Scientist: The target is beta-microseminoprotein: MKTLLGSLLVLATFMSSCSAHCYLMPTESSESYPPVCKDVDGTIYPVNSTWKTQYCEDCSCSDSGIECCNIASVPIDYDEKKCHAIFHPENCTYHVVDRKDPGKACAVTTWML

The starting binder is a nanobody: QVQLQESGGGLVQAGGSLRLSCTTSGFTFSIRSLSWFRQAPGEEREFVGAINTVGGTTDYADSVKGRFTISRDNAKNTFYLQMNSLKTEDTAVYYCAKNPLNWLLVHTDLNDYWGQGTQVTVSS

The two are predicted to dock like this:
Amino acid sequence: MKTLLGSLLVLATFMSSCSAHCYLMPTESSESYPPVCKDVDGTIYPVNSTWKTQYCEDCSCSDSGIECCNIASVPIDYDEKKCHAIFHPENCTYHVVDRKDPGKACAVTTWML
Amino acid sequence: QVQLQESGGGLVQAGGSLRLSCTTSGFTFSIRSLSWFRQAPGEEREFVGAINTVGGTTDYADSVKGRFTISRDNAKNTFYLQMNSLKTEDTAVYYCAKNPLNWLLVHTDLNDYWGQGTQVTVSS
Repeated sequence: MKTLLGSLLVLATFMSSCSAHCYLMPTESSESYPPVCKDVDGTIYPVNSTWKTQYCEDCSCSDSGIECCNIASVPIDYDEKKCHAIFHPENCTYHVVDRKDPGKACAVTTWML
Repeated sequence: QVQLQESGGGLVQAGGSLRLSCTTSGFTFSIRSLSWFRQAPGEEREFVGAINTVGGTTDYADSVKGRFTISRDNAKNTFYLQMNSLKTEDTAVYYCAKNPLNWLLVHTDLNDYWGQGTQVTVSS
């Protein structure tokens, strides 16, 4: 499974650089008072606030900037020919189901956080 | 209407270079990540590389690492795949794709939106 091998390599790289697949958007240190963070969509957050994004991320604002971490588990290892993944944004989960019978769950051997 | 559109494909000799574009439109949110895939005739679609523009993270398949580079032009809502040192085995239809997360996902089944593809042919 070429796609699976590539997925494992990508995950290993992410995991070694950040726990739980997180990233930091640095803030400009000389900006406003009291200090705030500004997200890429222009929303302003006070330092020490936390929020969720529409991309299933938990974010926080600090004087270092915005740090966001993924909260959705991604199915990496399952029978792609018999099954497919369906994303449910309302609870940030993937369900892997039989292509011919969507009510039937498929086994997933590896999930990535 | 949400749309991804690839362009820039064509015929190129081995050892040459080509730059593909993926123009995004119709999204109600800022696009922060994008993936590139390719499919040779008779083969399954395979991961080429992906970018998350927040934090500047990229990842690439081993077969293209060091030769291909993904970038974004924020002013044009366009992502690029720069392909250098092309080999005949790079011949494929190239697709850009977007998943619902900002995560770099290599798995084809996890992407919600796909472009129509652009053909790249590398001659010996």

Where do they meet?

Colleague: Numbering each chain sequentially, without an antibody scheme, the binder's CDR1 loop lies by target Gln54 and Tyr55, and CDR2 by target Tyr23 and Met25. CDR3 spans several target strands, reaching Glu57, Val74, Phe87 and Tyr94, plus Arg99 in a loop. The structures are models, and every effect on binding is a computed estimate untested by experiment.

Scientist: Is the binder replacement Phe29→Asp neutral as far as binding goes?

Colleague: No, it's predicted to be beneficial. In CDR1, phenylalanine rests against target Gln54 and Tyr55, whereas aspartate hydrogen-bonds to Gln54. A polar group may suit this loop well enough to offset the nearby negative charge of target Asp41. This variant becomes the baseline.

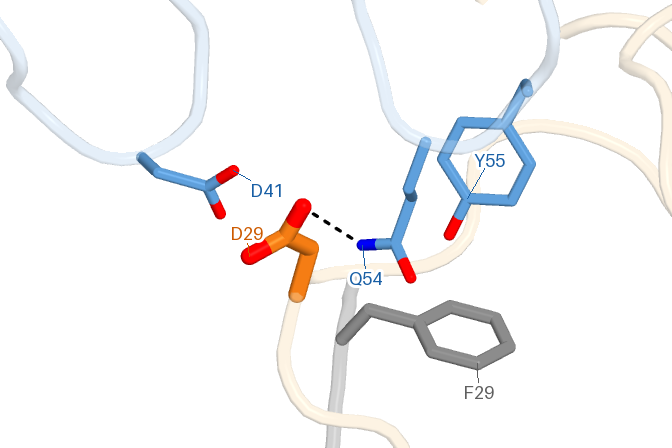
Phe29→Asp, with the old side chain gray, the new one orange, and target Asp41, Gln54 and Tyr55 blue. Here and below, any dashes link polar atoms that lie close in one sampled model; the description keeps to bonds found in a majority of the models.

Scientist: What does Arg32→Lys do to the strength of the complex?

Colleague: Nothing notable, by prediction. Both CDR1 side chains touch target Val40, but lysine lacks arginine's salt bridge to target Asp41, suggesting that the bridge adds little. The baseline stays.

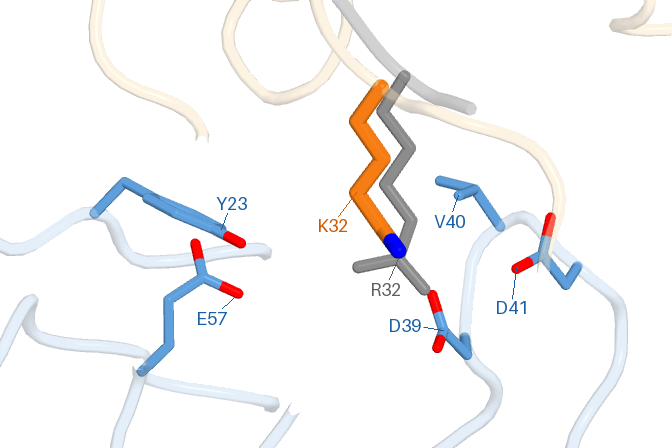
Arg32→Lys beside target Val40 and Asp41.

Scientist: Would the binder bind better or worse after Ser30→Arg and Asn102→Lys?

Colleague: Far worse, the models suggest. Ser30 in CDR1 hydrogen-bonds to target Asp41, and Asn102 in CDR3 to target Glu57. Longer side chains may not fit there despite their complementary charge, but the variant cannot be placed reliably, so its contacts are unknown.

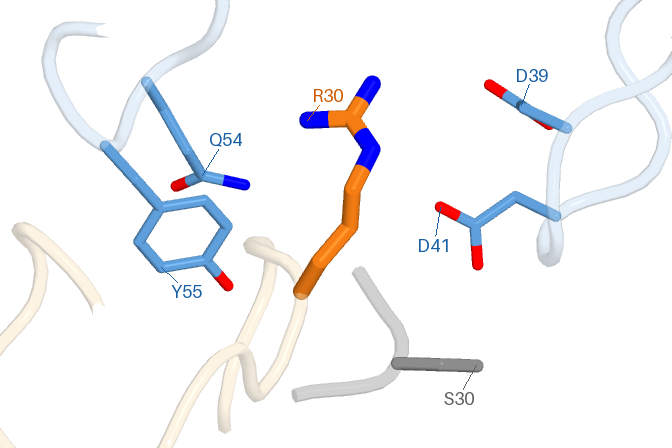
Ser30→Arg, overlaid on the baseline pose, near target Asp41 and Tyr55.

Scientist: Do Pro100→Asn and His107→Met reduce how well the binder holds on?

Colleague: Yes, the predicted hold is reduced. Both are in CDR3. Position 100 still touches target Phe87, while methionine trades histidine's hydrogen bonds to target Glu80 and the Ile76 backbone for packing against those residues and Tyr78. Losing the bonds or proline's rigidity could be responsible, despite new salt bridges elsewhere.

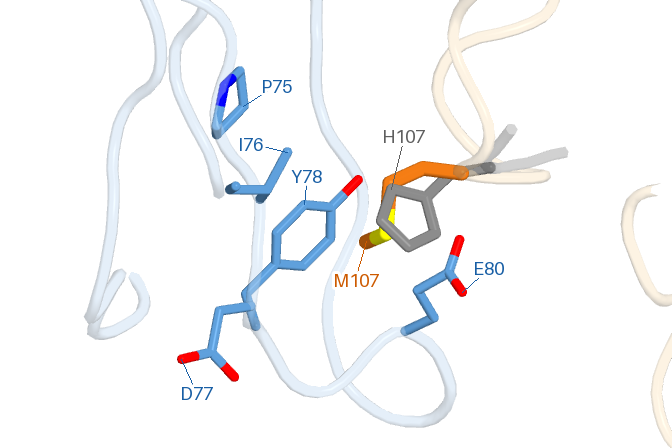
His107→Met among target Ile76, Tyr78 and Glu80.

Scientist: Is Pro100→Gln with Asp109→Val a neutral step?

Colleague: No, it's predicted to be very detrimental. Asp109 in CDR3 forms a salt bridge with target Arg99 and hydrogen bonds with target Tyr78 and the Ala85 backbone. Valine's side chain can do neither. No dependable bound arrangement emerges, though, and replacing the proline against target Phe87 may also contribute.

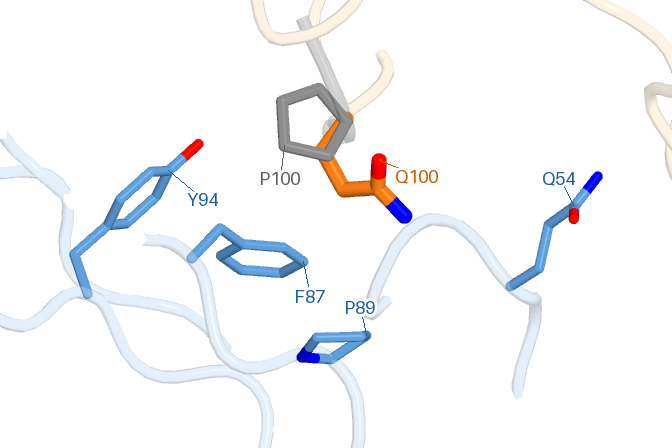
Pro100→Gln near target Phe87 and Tyr94.

Scientist: What does Trp103→Ile do to the complex?

Colleague: It strengthens it greatly in the models. This CDR3 tryptophan touches target His21, Asn70, Val74, Met112 and Leu113 and hydrogen-bonds to Asn70. Isoleucine keeps only the packing with His21 and Asn70, and binder His107 loses its bond to target Glu80. The contacts don't explain the gain, although a smaller side chain might let the loop settle more easily. Ile103 joins Asp29 in the baseline.

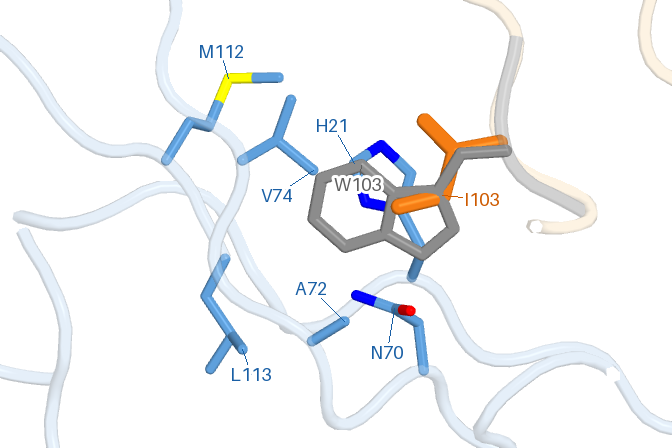
Trp103→Ile with target His21, Asn70, Val74 and Met112.

Scientist: Would binding be better or worse after Gly55→Trp and Asp109→Trp?

Colleague: Worse, according to the prediction. Gly55 in CDR2 has no stable contact, while its replacement reaches target Tyr23 and Leu24. Trp109 lies against target Tyr78 and Glu80 but gives up aspartate's hydrogen bonds and salt bridge, and binder Arg32 loses target Val40 and Asp41. The added packing apparently cannot compensate.

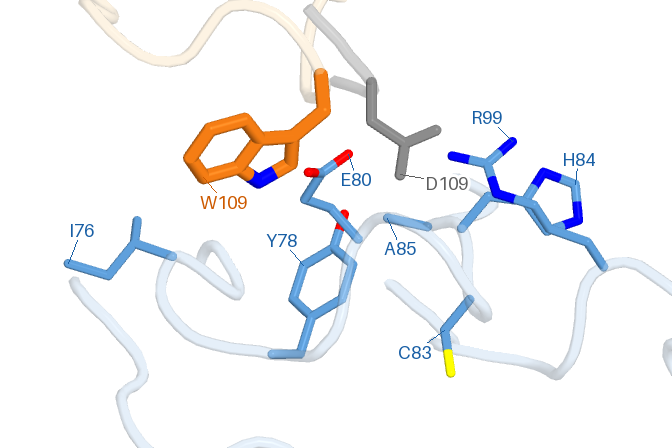
Asp109→Trp among target Tyr78, Glu80, Ala85 and Arg99.

Scientist: Do Arg32→Lys and Val106→Arg loosen the binder's hold?

Colleague: No, the modelled hold becomes firmer. Lys32 keeps target Val40 but drops arginine's bonds to target Tyr23 and Asp41, while binder Asp29 gains packing and a hydrogen bond with target Tyr55. Neither residue at CDR3 position 106 touches the target consistently. Lysine's earlier neutrality hints at an indirect role for Arg106, but that was a different baseline, so the credit belongs to the pair. Both carry forward.

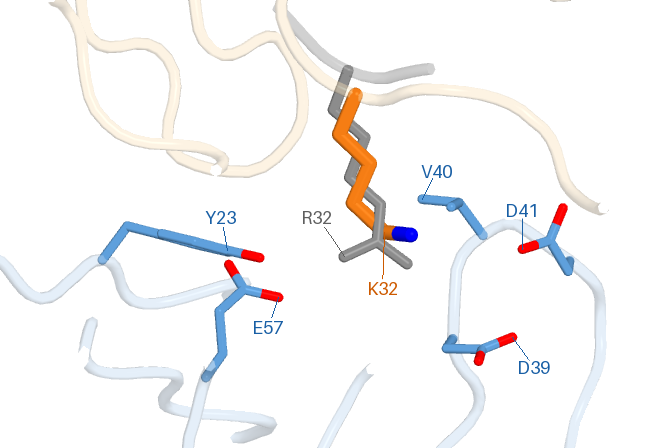
Arg32→Lys near target Tyr23, Val40 and Asp41.

Scientist: Is Asn52→Arg neutral for binding?

Colleague: Yes, it's predicted to be neutral. Either CDR2 side chain leans on target Tyr23, so there seems to be room for a longer polar residue. Binder Asp29 loses its contacts with target Tyr55 at no evident net cost. The baseline keeps Asn52.

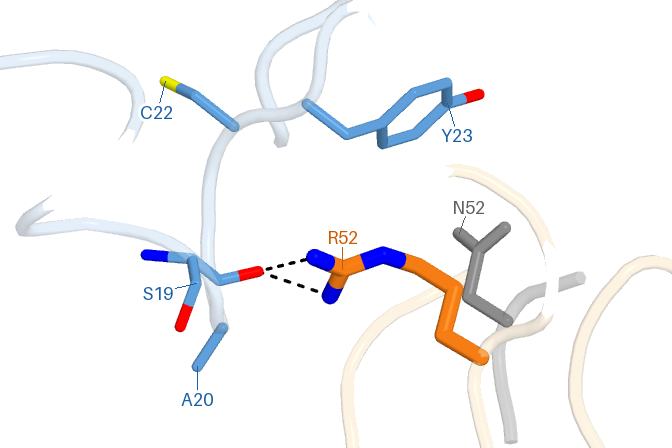
Asn52→Arg beside target Cys22 and Tyr23.

Scientist: How does Leu110→Glu affect the strength of the complex?

Colleague: It's expected to weaken it. This CDR3 leucine sits against target Pro75 and Tyr94, and glutamate keeps only Tyr94. Its binder neighbour Asp109 also loses hydrogen bonds to target Tyr78 and Ala85. A charge probably sits poorly on this largely nonpolar patch.

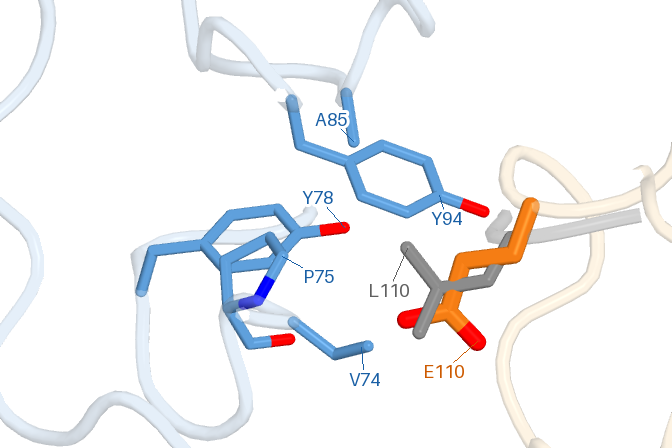
Leu110→Glu with target Pro75 and Tyr94.

Scientist: Would the nanobody bind better or worse with Asn52→Arg and Thr108→Ser?

Colleague: Worse, in the models. Arg52 again meets target Tyr23, and binder Asp29 again loses target Tyr55. In CDR3, threonine grazes target Glu80, whereas serine has no lasting contact. Since Arg52 alone is neutral, serine or the combination looks responsible, perhaps because threonine's branch helps shape the loop.

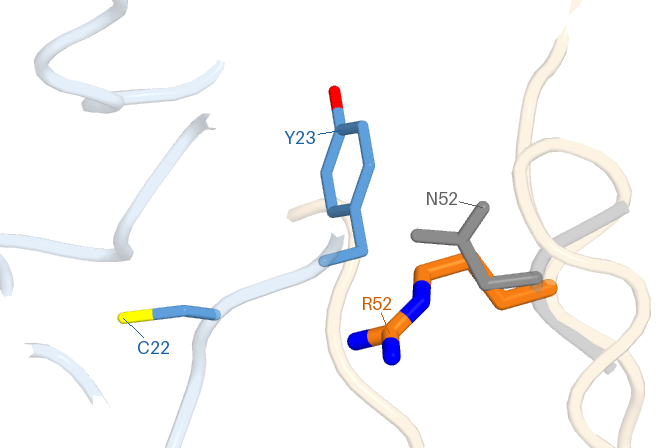
Asn52→Arg next to target Cys22 and Tyr23.

Scientist: Do Ile31→Phe and Pro100→Trp reduce the hold?

Colleague: Yes, the predicted hold falls sharply. Position 31 loses its faint contact with target Tyr55. Trp100 keeps target Phe87, adds Pro89 and bonds to the target's Gln54 backbone, but binder Asp29 and Ser30 lose their bonds to target Tyr55 and Asp41. Bulk at either position may unsettle CDR1.

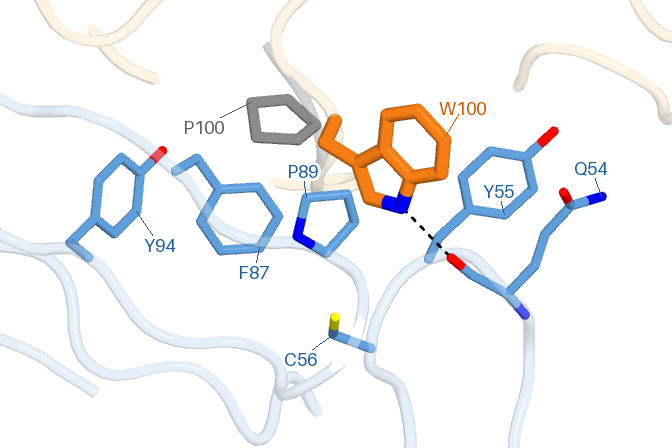
Pro100→Trp among target Gln54, Phe87 and Pro89.

Scientist: Is Pro100→Lys on its own a neutral change?

Colleague: No, its computed effect is detrimental. Both residues touch target Phe87, so the contacts offer no explanation. Proline's ring restricts the backbone and may hold CDR3 in a useful shape, which would also fit the paired steps involving asparagine, glutamine and tryptophan here.

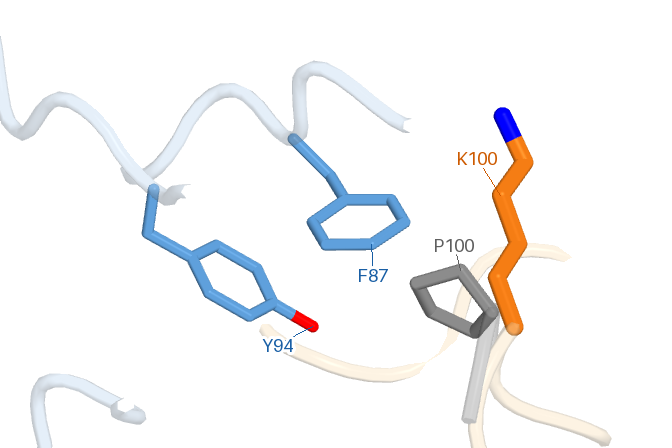
Pro100→Lys beside target Phe87 and Tyr94.

Scientist: What does Gly55→Trp alone do to the complex?

Colleague: It weakens the modelled complex greatly. Glycine just brushes target Tyr23 and Leu24. Tryptophan presses against Tyr23, while binder Asp29 loses its hydrogen bond to target Tyr55. CDR2 may need glycine's small size or its backbone freedom.

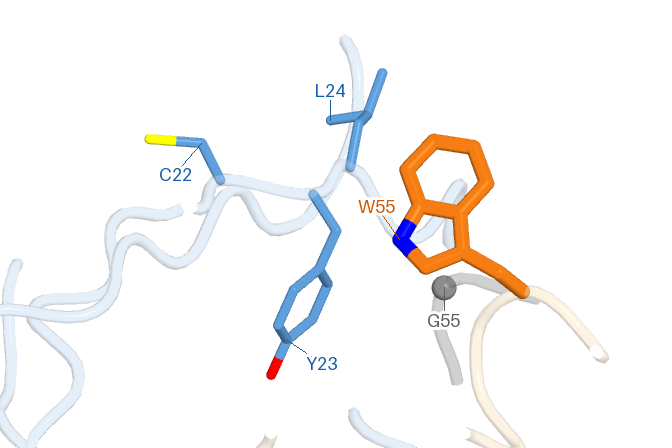
Gly55→Trp near target Tyr23 and Leu24.

Scientist: Would binding be better or worse after Asp29→Glu and Leu110→His?

Colleague: Neither, it's expected to be similar. Glu29 still bonds with target Gln54 and Tyr55, now through backbone groups, and is clear of target Asp41. His110 keeps target Tyr94, adds Val74 and bonds to the Pro75 backbone. These gains may be offset as binder Thr28 and His107 lose their bonds to target Gln54 and Ile76. The baseline is unchanged.

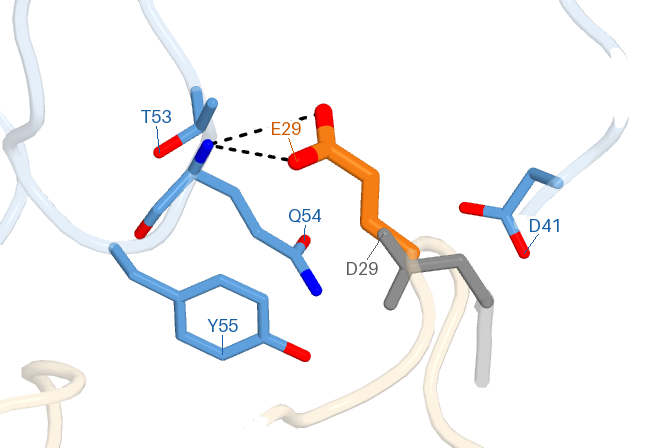
Asp29→Glu with target Asp41, Thr53, Gln54 and Tyr55.

Scientist: Does Asn52→Ile reduce the binder's hold?

Colleague: Yes, the computed hold is reduced. Isoleucine touches target Tyr23 as asparagine does, so the contacts leave this unexplained. Given that arginine is tolerated, the position may prefer polar residues or dislike branching close to the backbone.

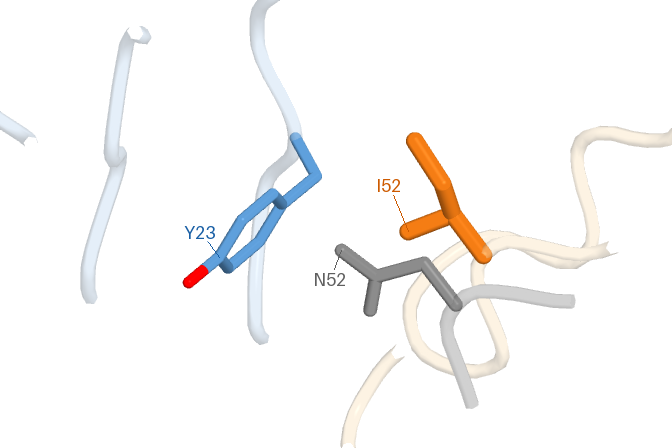
Asn52→Ile beside target Tyr23.

Scientist: Is Asn52→Ile together with Lys98→Ser neutral?

Colleague: No, it's predicted to be highly detrimental. The binder shifts, Ile52 meets target His21 instead of Tyr23, and position 98 loses its light touch on target Tyr55. Binder Lys32 gains a salt bridge to target Glu57, but Thr28 and Asp29 lose their bonds to target Gln54. The drop exceeds that of Ile52 alone, so Lys98 may help orient the binder's loops.

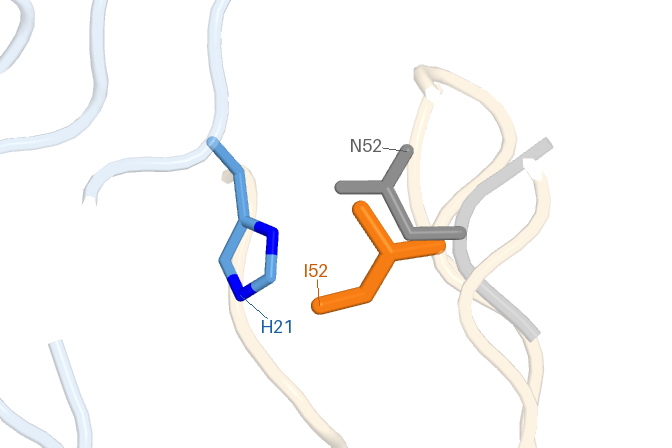
Asn52→Ile near target His21, with the old binder overlaid on the new pose.

Scientist: What does Leu105→Asp do to binding strength?

Colleague: It's predicted to lower it severely. This CDR3 leucine covers target Val74, whereas aspartate only skims target Ile76, and binder Ser30 loses its bond to target Asp41. A short, charged side chain is probably a poor partner for these hydrophobic strand residues.

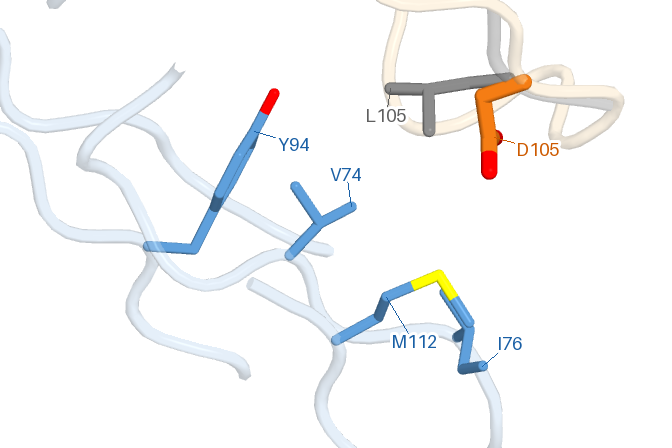
Leu105→Asp with target Val74 and Ile76.

Scientist: Would the binder bind better or worse after Asn102→Tyr?

Colleague: Far worse, by prediction. Asparagine fits against target Tyr55 and Glu57 and hydrogen-bonds to the latter. The tyrosine variant has no trustworthy placement, so crowding is only an inference, though one consistent with the paired step that puts lysine here.

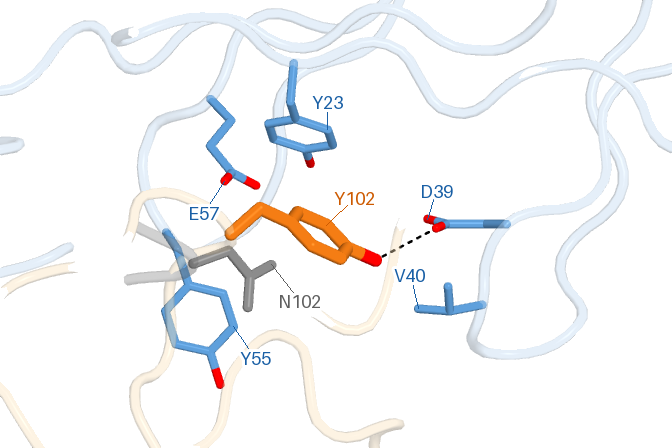
Asn102→Tyr near target Tyr55 and Glu57.

Scientist: Which variant ranks highest overall?

Colleague: The one carrying Phe29→Asp, Trp103→Ile, Arg32→Lys and Val106→Arg. It has a confidently modelled interface and is predicted to bind far better than the start: QVQLQESGGGLVQAGGSLRLSCTTSGFTDSIKSLSWFRQAPGEEREFVGAINTVGGTTDYADSVKGRFTISRDNAKNTFYLQMNSLKTEDTAVYYCAKNPLNILLRHTDLNDYWGQGTQVTVSS

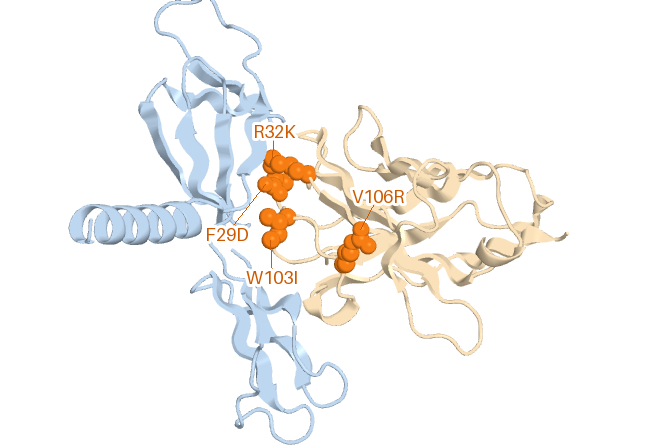
The whole complex, with the target pale blue, the binder pale orange and the side chains that differ from the start as orange spheres.

Scientist: What does this target want from a binder?

Colleague: The predictions favor an interface carried mainly by CDR3. For packing, they favor Pro100 against target Phe87, isoleucine over tryptophan at 103 beside target His21 and Asn70, Leu105 on target Val74, and an uncharged residue at 110 by target Pro75 and Tyr94. For polar contacts, they favor compact Asn102 at target Glu57 and, on evidence from paired replacements only, Asp109 at target Tyr78 and Arg99.

Elsewhere in the binder, they favor an acidic hydrogen-bonding residue at 29 near target Gln54 and Tyr55, a polar residue at 52 against target Tyr23, glycine at 55, and Lys32 paired with Arg106. They disfavor replacing Pro100, adding negative charge at 105 or 110, and putting large aromatic side chains at binder positions 55 or 102.